Researcher: The target is a DUF5666 domain-containing protein from candidate division NC10.

Target sequence: MKLCKPFITLTVTIALIALGKAGPSPAADRDTAATPTEAAQGETAMVRTVVGTVTAVVPESNTLVVAVPTGKTDTLVVGASVTDQTVIKEGRTTKRLADLKVGDRVWMQFERVESGDIARTIVIK

Starting minibinder: QKRSLEEIVRRILRLDKRYRKKYNAKRSPFEFIVRSDGSVVGPFAFVIKKDGSVRYVDIRLPA

Structure prediction before any mutation:
Amino acid sequence: MKLCKPFITLTVTIALIALGKAGPSPAADRDTAATPTEAAQGETAMVRTVVGTVTAVVPESNTLVVAVPTGKTDTLVVGASVTDQTVIKEGRTTKRLADLKVGDRVWMQFERVESGDIARTIVIK
Amino acid sequence: QKRSLEEIVRRILRLDKRYRKKYNAKRSPFEFIVRSDGSVVGPFAFVIKKDGSVRYVDIRLPA
């Protein structure tokens, strides 16, 4: 429960913020698997990025279900929680959970926290 | 013979709804893997009750 150690992170974060140029470039991060399987960066193991297809939209529990092909024949299914802080967009247009449909192809960044998978950003392709 | 991905997700959502009702919860984030033979590995659900507390539930599909 304690909030924190005072953070050196404050200062170092400024240098990392300059990554705006490095931006989210899913194609450029496909080094190890030779193909873009998952664009997971190794720096924050709790934050994941996937590209997949919406298989369910569950408004009564604020959940988006995304199916992600994982290499050969397996499929990862993620039921991520969509919150008021989740950014959903298509191009430059902001969208809502209700605007997503089964079959939509999405890029989704989510965080694995103690309460499960929480969607941070969803981009409709 | 084997269940489609859509049918598996539907069944998982039905189980999730049961657990949310059982624990008076408003959402259950989850994650699992579906293999090509239709088997499901490691379904996990987090039942988030209305008071904000979280209960982890290991969901398994019946065979």

Modeller: Every structure and binding effect here is a computational prediction, not a measurement.

Researcher: The first step makes F46T and Y56R in the binder. Is this variant predicted to be worse at binding than the starting design?

Modeller: No, it's predicted to be better. In the binder's third strand, F46 rests against the target's loop residues S115 and G116, while T46 touches only S115. Position 56, in the fourth strand, has no consistent target contact before or after. A small polar side chain may suit that loop better than an aromatic ring, but the two substitutions can't be separated. Both enter the reference, the best design so far, on which each step builds.

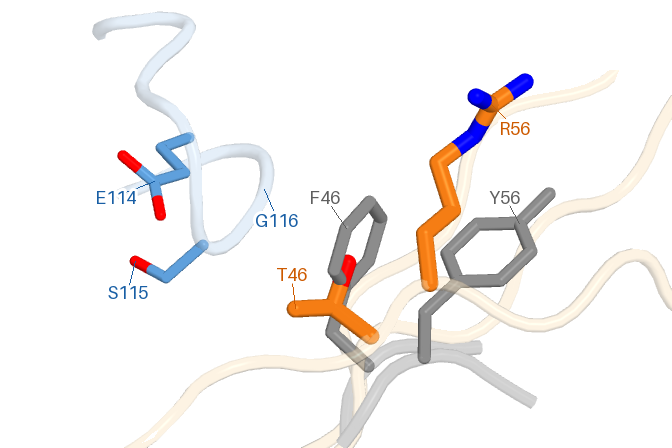
F46T and Y56R beside target E114, S115 and G116, with old side chains gray, new ones orange and target residues blue. Only one of the repeated predictions is pictured each time, with dashes for its possible hydrogen bonds; a bond that most other predictions lack is treated as absent in the text.

Researcher: Would D16Q be expected to give me a better binder than I have now?

Modeller: No, an equivalent one is predicted. Binder position 16 is in the helix, and neither aspartate nor glutamine holds a target contact here. Elsewhere, binder L5 leaves target T75 and binder E31 leaves target L76, at no evident cost. The reference keeps D16.

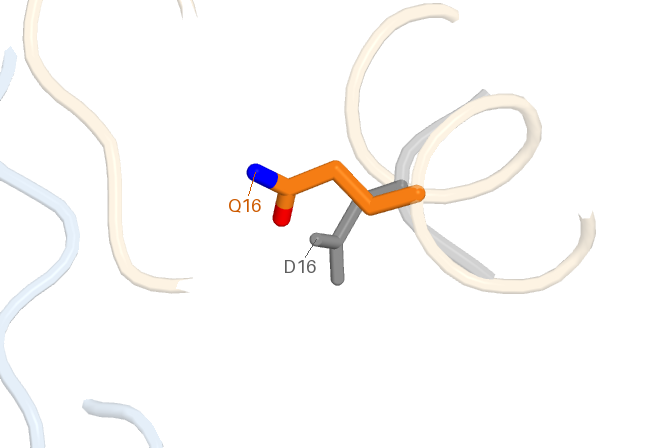
D16Q, with no target residue near enough to draw.

Researcher: Does D16Q together with L15I do anything to binding?

Modeller: Yes, the pair strengthens predicted binding, and both are carried forward. Neither helix position engages the target before or after, so the contacts don't explain it. Since D16Q alone is neutral, the gain seems to need L15I, by itself or in concert with Q16.

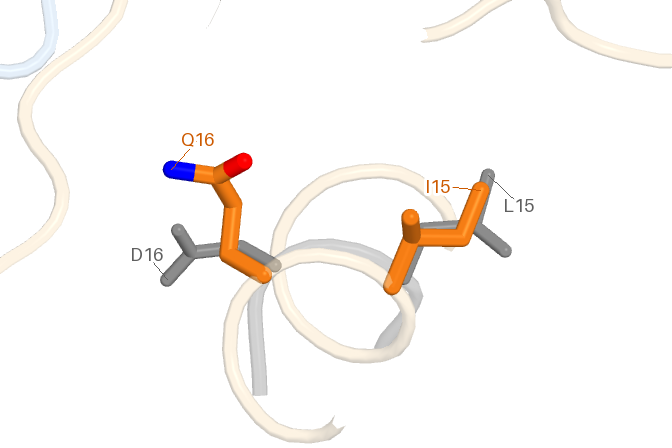
L15I and D16Q, with the old binder overlaid on the new pose and no target residue in range.

Researcher: Is the combination of F32I, V34Q and V41I bad news for binding?

Modeller: Yes, predicted binding suffers greatly, so the reference stands. The binder's first strand pairs with a target strand, with backbone hydrogen bonds from position 32 to target V77 and from 34 to target T75. Those survive, and I32 still touches V77, but the binder shifts and its L5 now meets V77 too. Position 41, in the second strand, stays off the target. Strand pairing alone is apparently not enough. Losing the broad ring at 32 or the nonpolar valine at 34 may disturb how the strand sits, though no one substitution can be blamed.

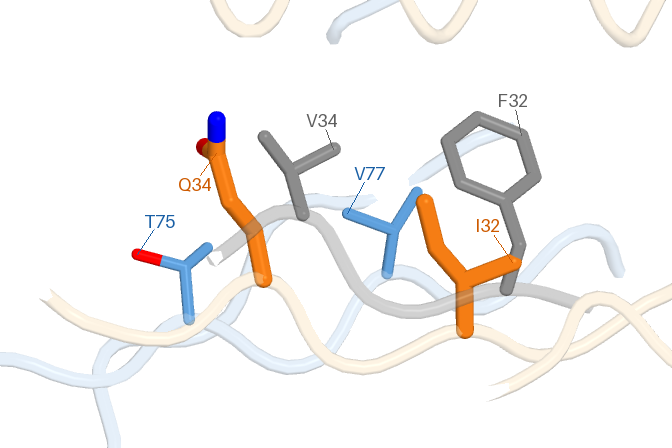
F32I and V34Q alongside target T75 and V77.

Researcher: How is binding affected by S36K and V47L?

Modeller: It isn't, really, in the prediction. The binder's loop residue S36 touches target T73 and hydrogen bonds to it, whereas lysine keeps only the touch. Position 47, in the third strand, has no lasting target contact either way. Binder E31 also trades target L76 for V78 and D117. The hydrogen bond to T73 looks dispensable, and neither substitution is kept.

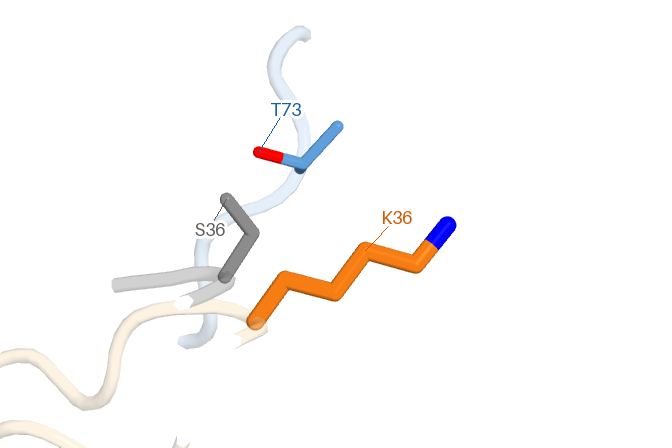
S36K next to target T73.

Researcher: Would a variant with P29S and A45L bind less well than the reference?

Modeller: No, it's predicted to bind better, and it becomes the reference. In the binder's first strand, P29 lies against target G116, while S29 meets target D117 and hydrogen bonds to its backbone. Serine has hydrogen bond donors that proline lacks, and a freer backbone, which may help it fit here. Binder Q16 also gains a hydrogen bond to target T63, and binder R27 touches target S81 and bonds to S115, while binder E31 leaves target L76. Position 45, in the third strand, makes no steady contact, but leucine could contribute through the binder's own fold.

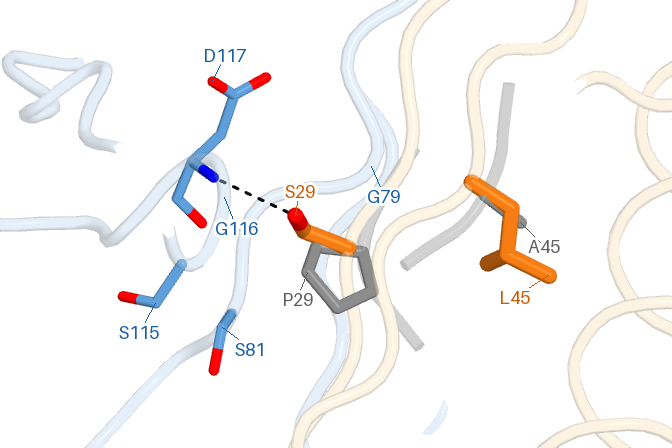
P29S and A45L with target G79, S81, S115, G116 and D117.

Researcher: Is the I12V variant worse at binding than the reference?

Modeller: No, it's computed to be better, so V12 stays. This helix position loses one methylene group, and neither residue is in regular contact with the target. The gain belongs to this substitution, but the contacts offer no reason for it.

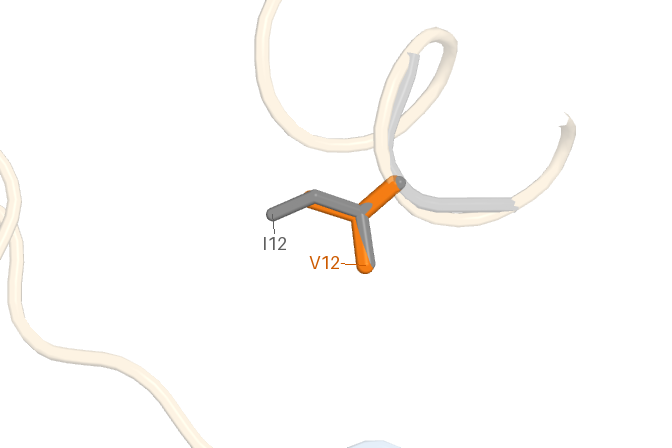
I12V, with no target residue close enough to appear.

Researcher: Would ordering S36D with R56I be expected to get me a better binder?

Modeller: No, the prediction is a worse binder, and both are dropped. Binder D36 touches target T73 just as serine does. In the reference, binder R56 now hydrogen bonds to the backbone of target E114, and isoleucine loses that contact. Both substitutions make the binder more negative, which could be unwelcome near the target's acidic D74 and E114. The step doesn't show which matters, or whether the lost bond does.

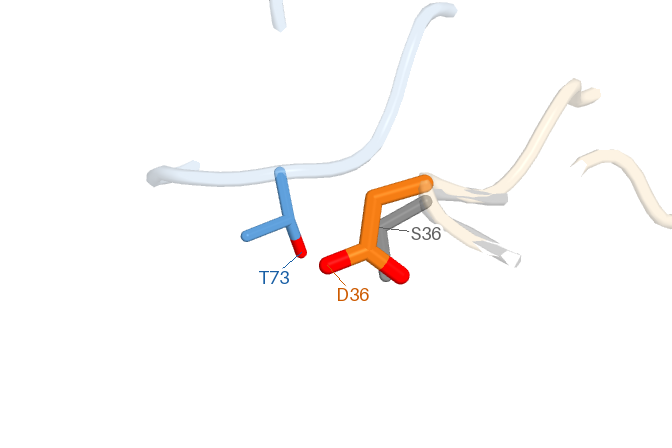
S36D next to target T73.

Researcher: Do Q16E and R20H together change binding at all?

Modeller: Yes, they weaken predicted binding sharply. On the binder's helix, Q16 hydrogen bonds to target T63, and E16 bonds to both T63 and S61. H20 lies against target S61 as R20 does. Elsewhere, binder L5 reaches target T75, and target S81 loses binder R27 but gains a backbone hydrogen bond from binder S28. Extra hydrogen bonds, then, are no guarantee. One possible cause is charge, since the pair adds an acid and removes a base near target E60. The reference keeps Q16 and R20.

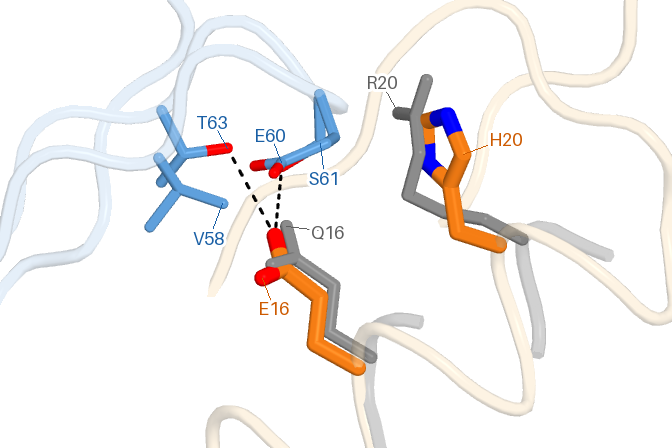
Q16E and R20H with target V58, E60, S61 and T63.

Researcher: Frankly, are F30T and R35K bad news for binding?

Modeller: Yes, modelled binding falls a long way, and neither is kept. Both are in the binder's first strand. F30 lies over target V65 and G79, where glycine's lack of a side chain leaves room for a ring. Threonine keeps the backbone hydrogen bond to G79 but loses that nonpolar cover. K35 forms a salt bridge with target D74, where R35 only grazes T73 and D74. Binder L13 also reaches target V65, binder E31 moves from target V78 to L76, and binder Q16 loses its bond to target T63. The missing ring is the likelier cause, though it isn't isolated.

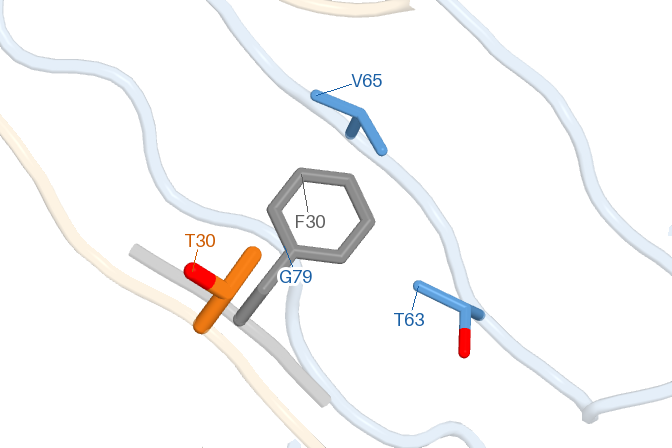
F30T with target T63, V65 and G79.

Researcher: How do R27V and E31Q affect binding?

Modeller: Negatively, by the prediction, so the reference is unchanged. In the binder's first strand, R27 touches target S81 and hydrogen bonds to S115, while valine just brushes S81. Binder E31 lies against target V78 and D117 and forms a salt bridge with R112, though it shares D117's negative charge. Glutamine replaces all that with a hydrogen bond to D117. Binder R35 gains a salt bridge to target D74, evidently not enough to compensate. The losses at either position could be responsible.

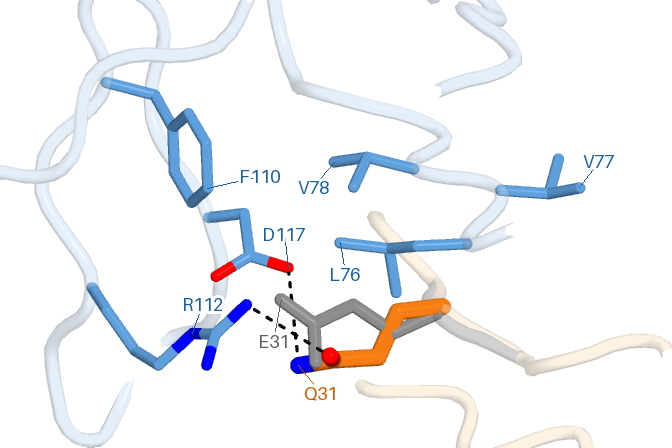
E31Q among target L76, V78, R112 and D117.

Researcher: Would a variant with F30W, I48R and R56Y bind less well than the reference?

Modeller: Yes, less well in the prediction, and none is carried forward. Binder W30 keeps phenylalanine's contacts and spreads onto target V77 and V78. In the third strand, R48 touches target S115 as I48 does, and Y56 preserves the bond to the target's E114 backbone. Binder V9 and R27 also gain contact with target T55 and I118, respectively. So lost contacts don't explain the decline. Tryptophan might be too bulky, or a charge at 48 poorly accommodated.

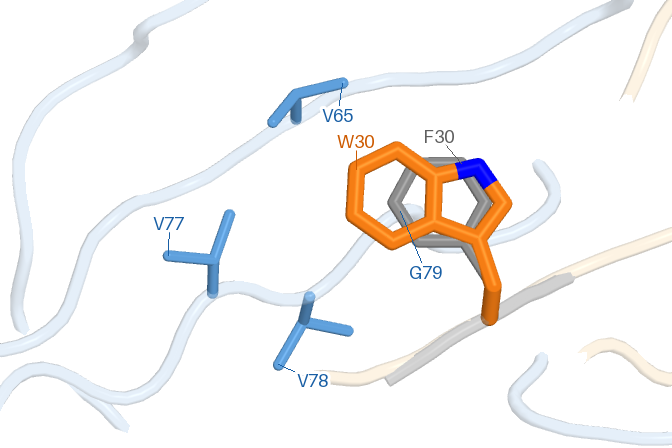
F30W with target V65, V77, V78 and G79, the old binder overlaid on the new pose.

Researcher: Is the variant with F30Y and F32L worse at binding than the reference?

Modeller: Yes, it's predicted to be far worse, so both phenylalanines stay. Binder Y30 still touches target G79 and bonds to its backbone, but loses V65, perhaps because the added hydroxyl fits badly on a nonpolar patch. Binder L32 retains the backbone bond and contact with target V77, without the flat ring. Every variant so far that replaces either phenylalanine fares worse, although each carries other substitutions too.

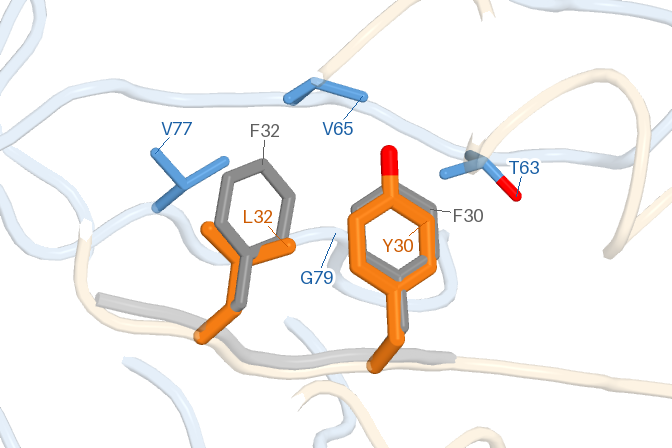
F30Y and F32L with target T63, V65, V77 and G79.

Researcher: Would G42P be expected to give me a better binder?

Modeller: No, a much worse one is predicted, and G42 stays. Neither residue at this binder loop position holds a target contact, so the cause is probably indirect. Glycine allows backbone angles that proline forbids, and the next binder residue is already a proline. The loop may need that freedom to position the strands on either side.

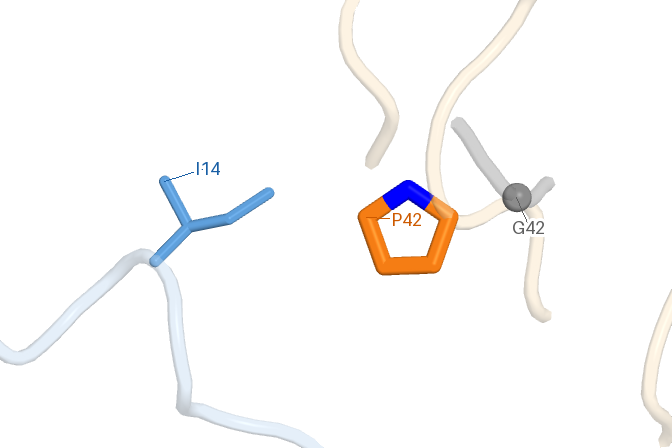
G42P near target I14, with the old binder superimposed on the new pose.

Researcher: Do E6S, K17R and I48L do anything to binding?

Modeller: Yes, they strengthen it in the prediction, and all three join the reference. Binder helix positions 6 and 17 have no stable target contact before or after. L48 rests against target S115 as isoleucine does, and binder R27 gains contact with target I118. Leucine's different branching may fit the target loop better, but the helix substitutions could equally contribute.

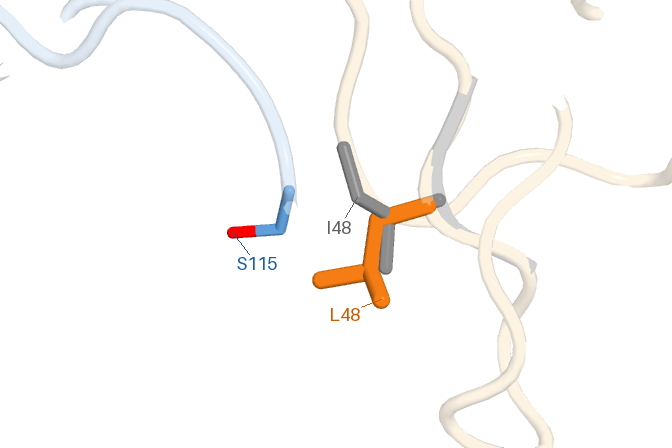
I48L beside target S115, with the old binder overlaid on the new pose.

Researcher: Are R17N and E31F bad news for binding?

Modeller: No, the predicted news is neutral, and the reference stays. Binder position 17 remains off the target. F31 gives up glutamate's salt bridge with target R112 and lies against L76, V78 and R112 instead. Added nonpolar contact, plus relief from the like charge of target D117, may offset the lost bridge.

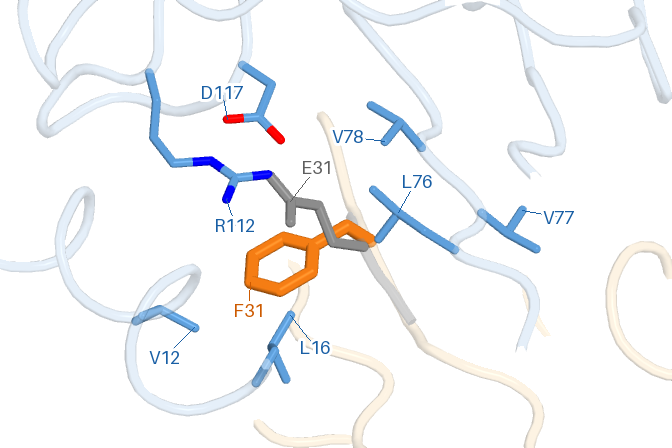
E31F among target L76, V78, R112 and D117.

Researcher: How is binding affected by E31I and R56N?

Modeller: Hardly at all, as modelled, so neither is adopted. Binder I31 touches target L76 and V78, again exchanging charged interactions for nonpolar ones. N56 loses arginine's bond to the target's E114 backbone, but also avoids the like charge of target R30. Neither that bond nor the salt bridge at 31 seems essential, though opposing effects could be cancelling.

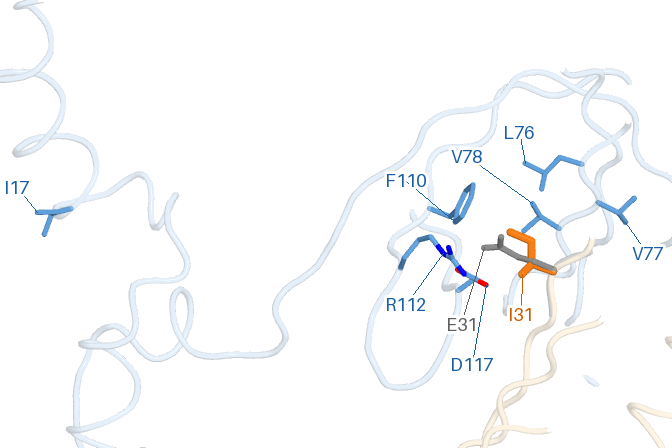
E31I with target L76, V78, F110, R112 and D117.

Researcher: Would S36K on its own bind less well than the reference?

Modeller: No, it's expected to bind about as well, and S36 stays. Both serine and lysine touch target T73 from the binder's loop. This agrees with the earlier step that pairs S36K with V47L, and suggests room here for a long, positive side chain, with no benefit from it.

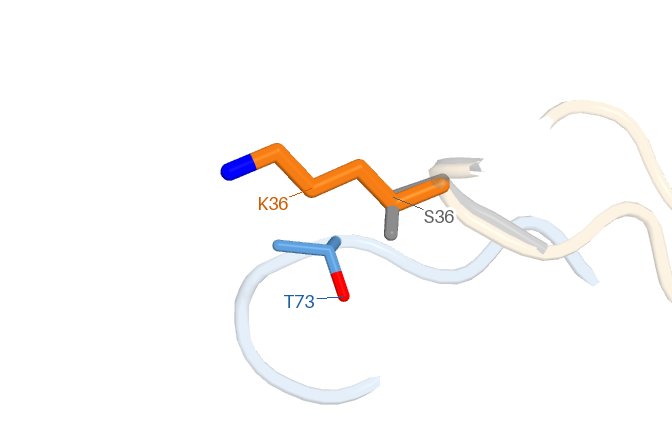
S36K beside target T73.

Researcher: Is the variant with T46F and L48M worse at binding than the reference?

Modeller: Yes, it's predicted to be worse, and both are dropped. Binder F46 touches target S115 and G116, as T46 does by now, while M48 only skims S115, where leucine sits against it. Binder E31 loses contact with target V78 and D117, and binder R56 loses its bond to target E114. A bulky ring at 46 may hold this part of the binder away from the target. That would fit the first step, though neither step changes 46 alone.

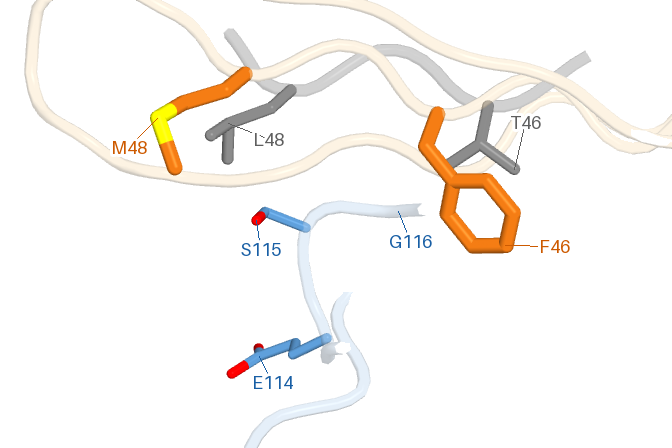
T46F and L48M beside target E114, S115 and G116.

Researcher: Which design comes out best overall?

Modeller: The current reference, which carries E6S, I12V, L15I, D16Q, K17R, P29S, A45L, F46T, I48L and Y56R. It is predicted to bind far better than the start, and its interface is modelled with confidence.

Final sequence: QKRSLSEIVRRVLRIQRRYRKKYNAKRSSFEFIVRSDGSVVGPFLTVLKKDGSVRRVDIRLPA

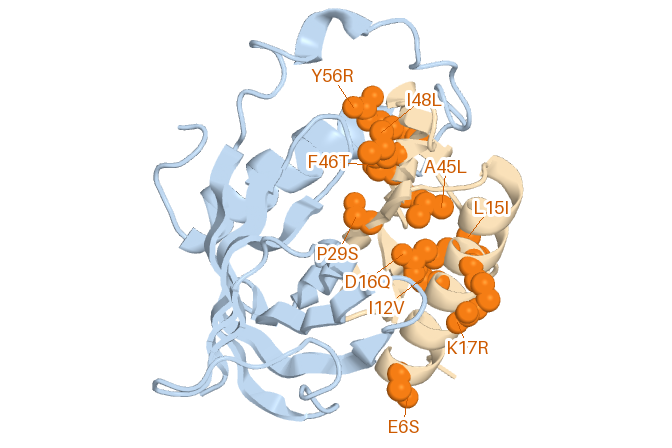
The whole final complex, with the target pale blue, the binder pale orange and side chains that differ from the start as orange spheres.

Researcher: So what does this target want from a binder?

Modeller: The predictions favor a binder strand whose positions 30, 32 and 34 pair backbone to backbone with target G79, V77 and T75. They favor phenylalanine at 30, over target V65 and G79, and at 32, against target V77. Binder I33, never varied, adds contact with target I14, D74 and L76. The binder's helix sets nonpolar V9 and L13 against target V65 and V58, with neutral Q16 bonding to target T63 and R20 beside target S61.

Around target E114 to I118, the favored binder has a long hydrogen bond donor in R27, small polar S29 and T46, and L48, though the evidence comes from combined substitutions. Binder position 31 accepts glutamate or a hydrophobic residue, and 36 accepts serine or lysine. Residues off the interface count too, as binder V12 shows.

The predictions argue against proline at binder position 42, against replacing F30 or F32, and against combinations that put an acid at 16 or 36 while removing an arginine. They also disfavor R27V with E31Q, and T46F with L48M. They don't reliably reward extra contacts, and they favor keeping the paired strand, its two rings and the loop glycine intact.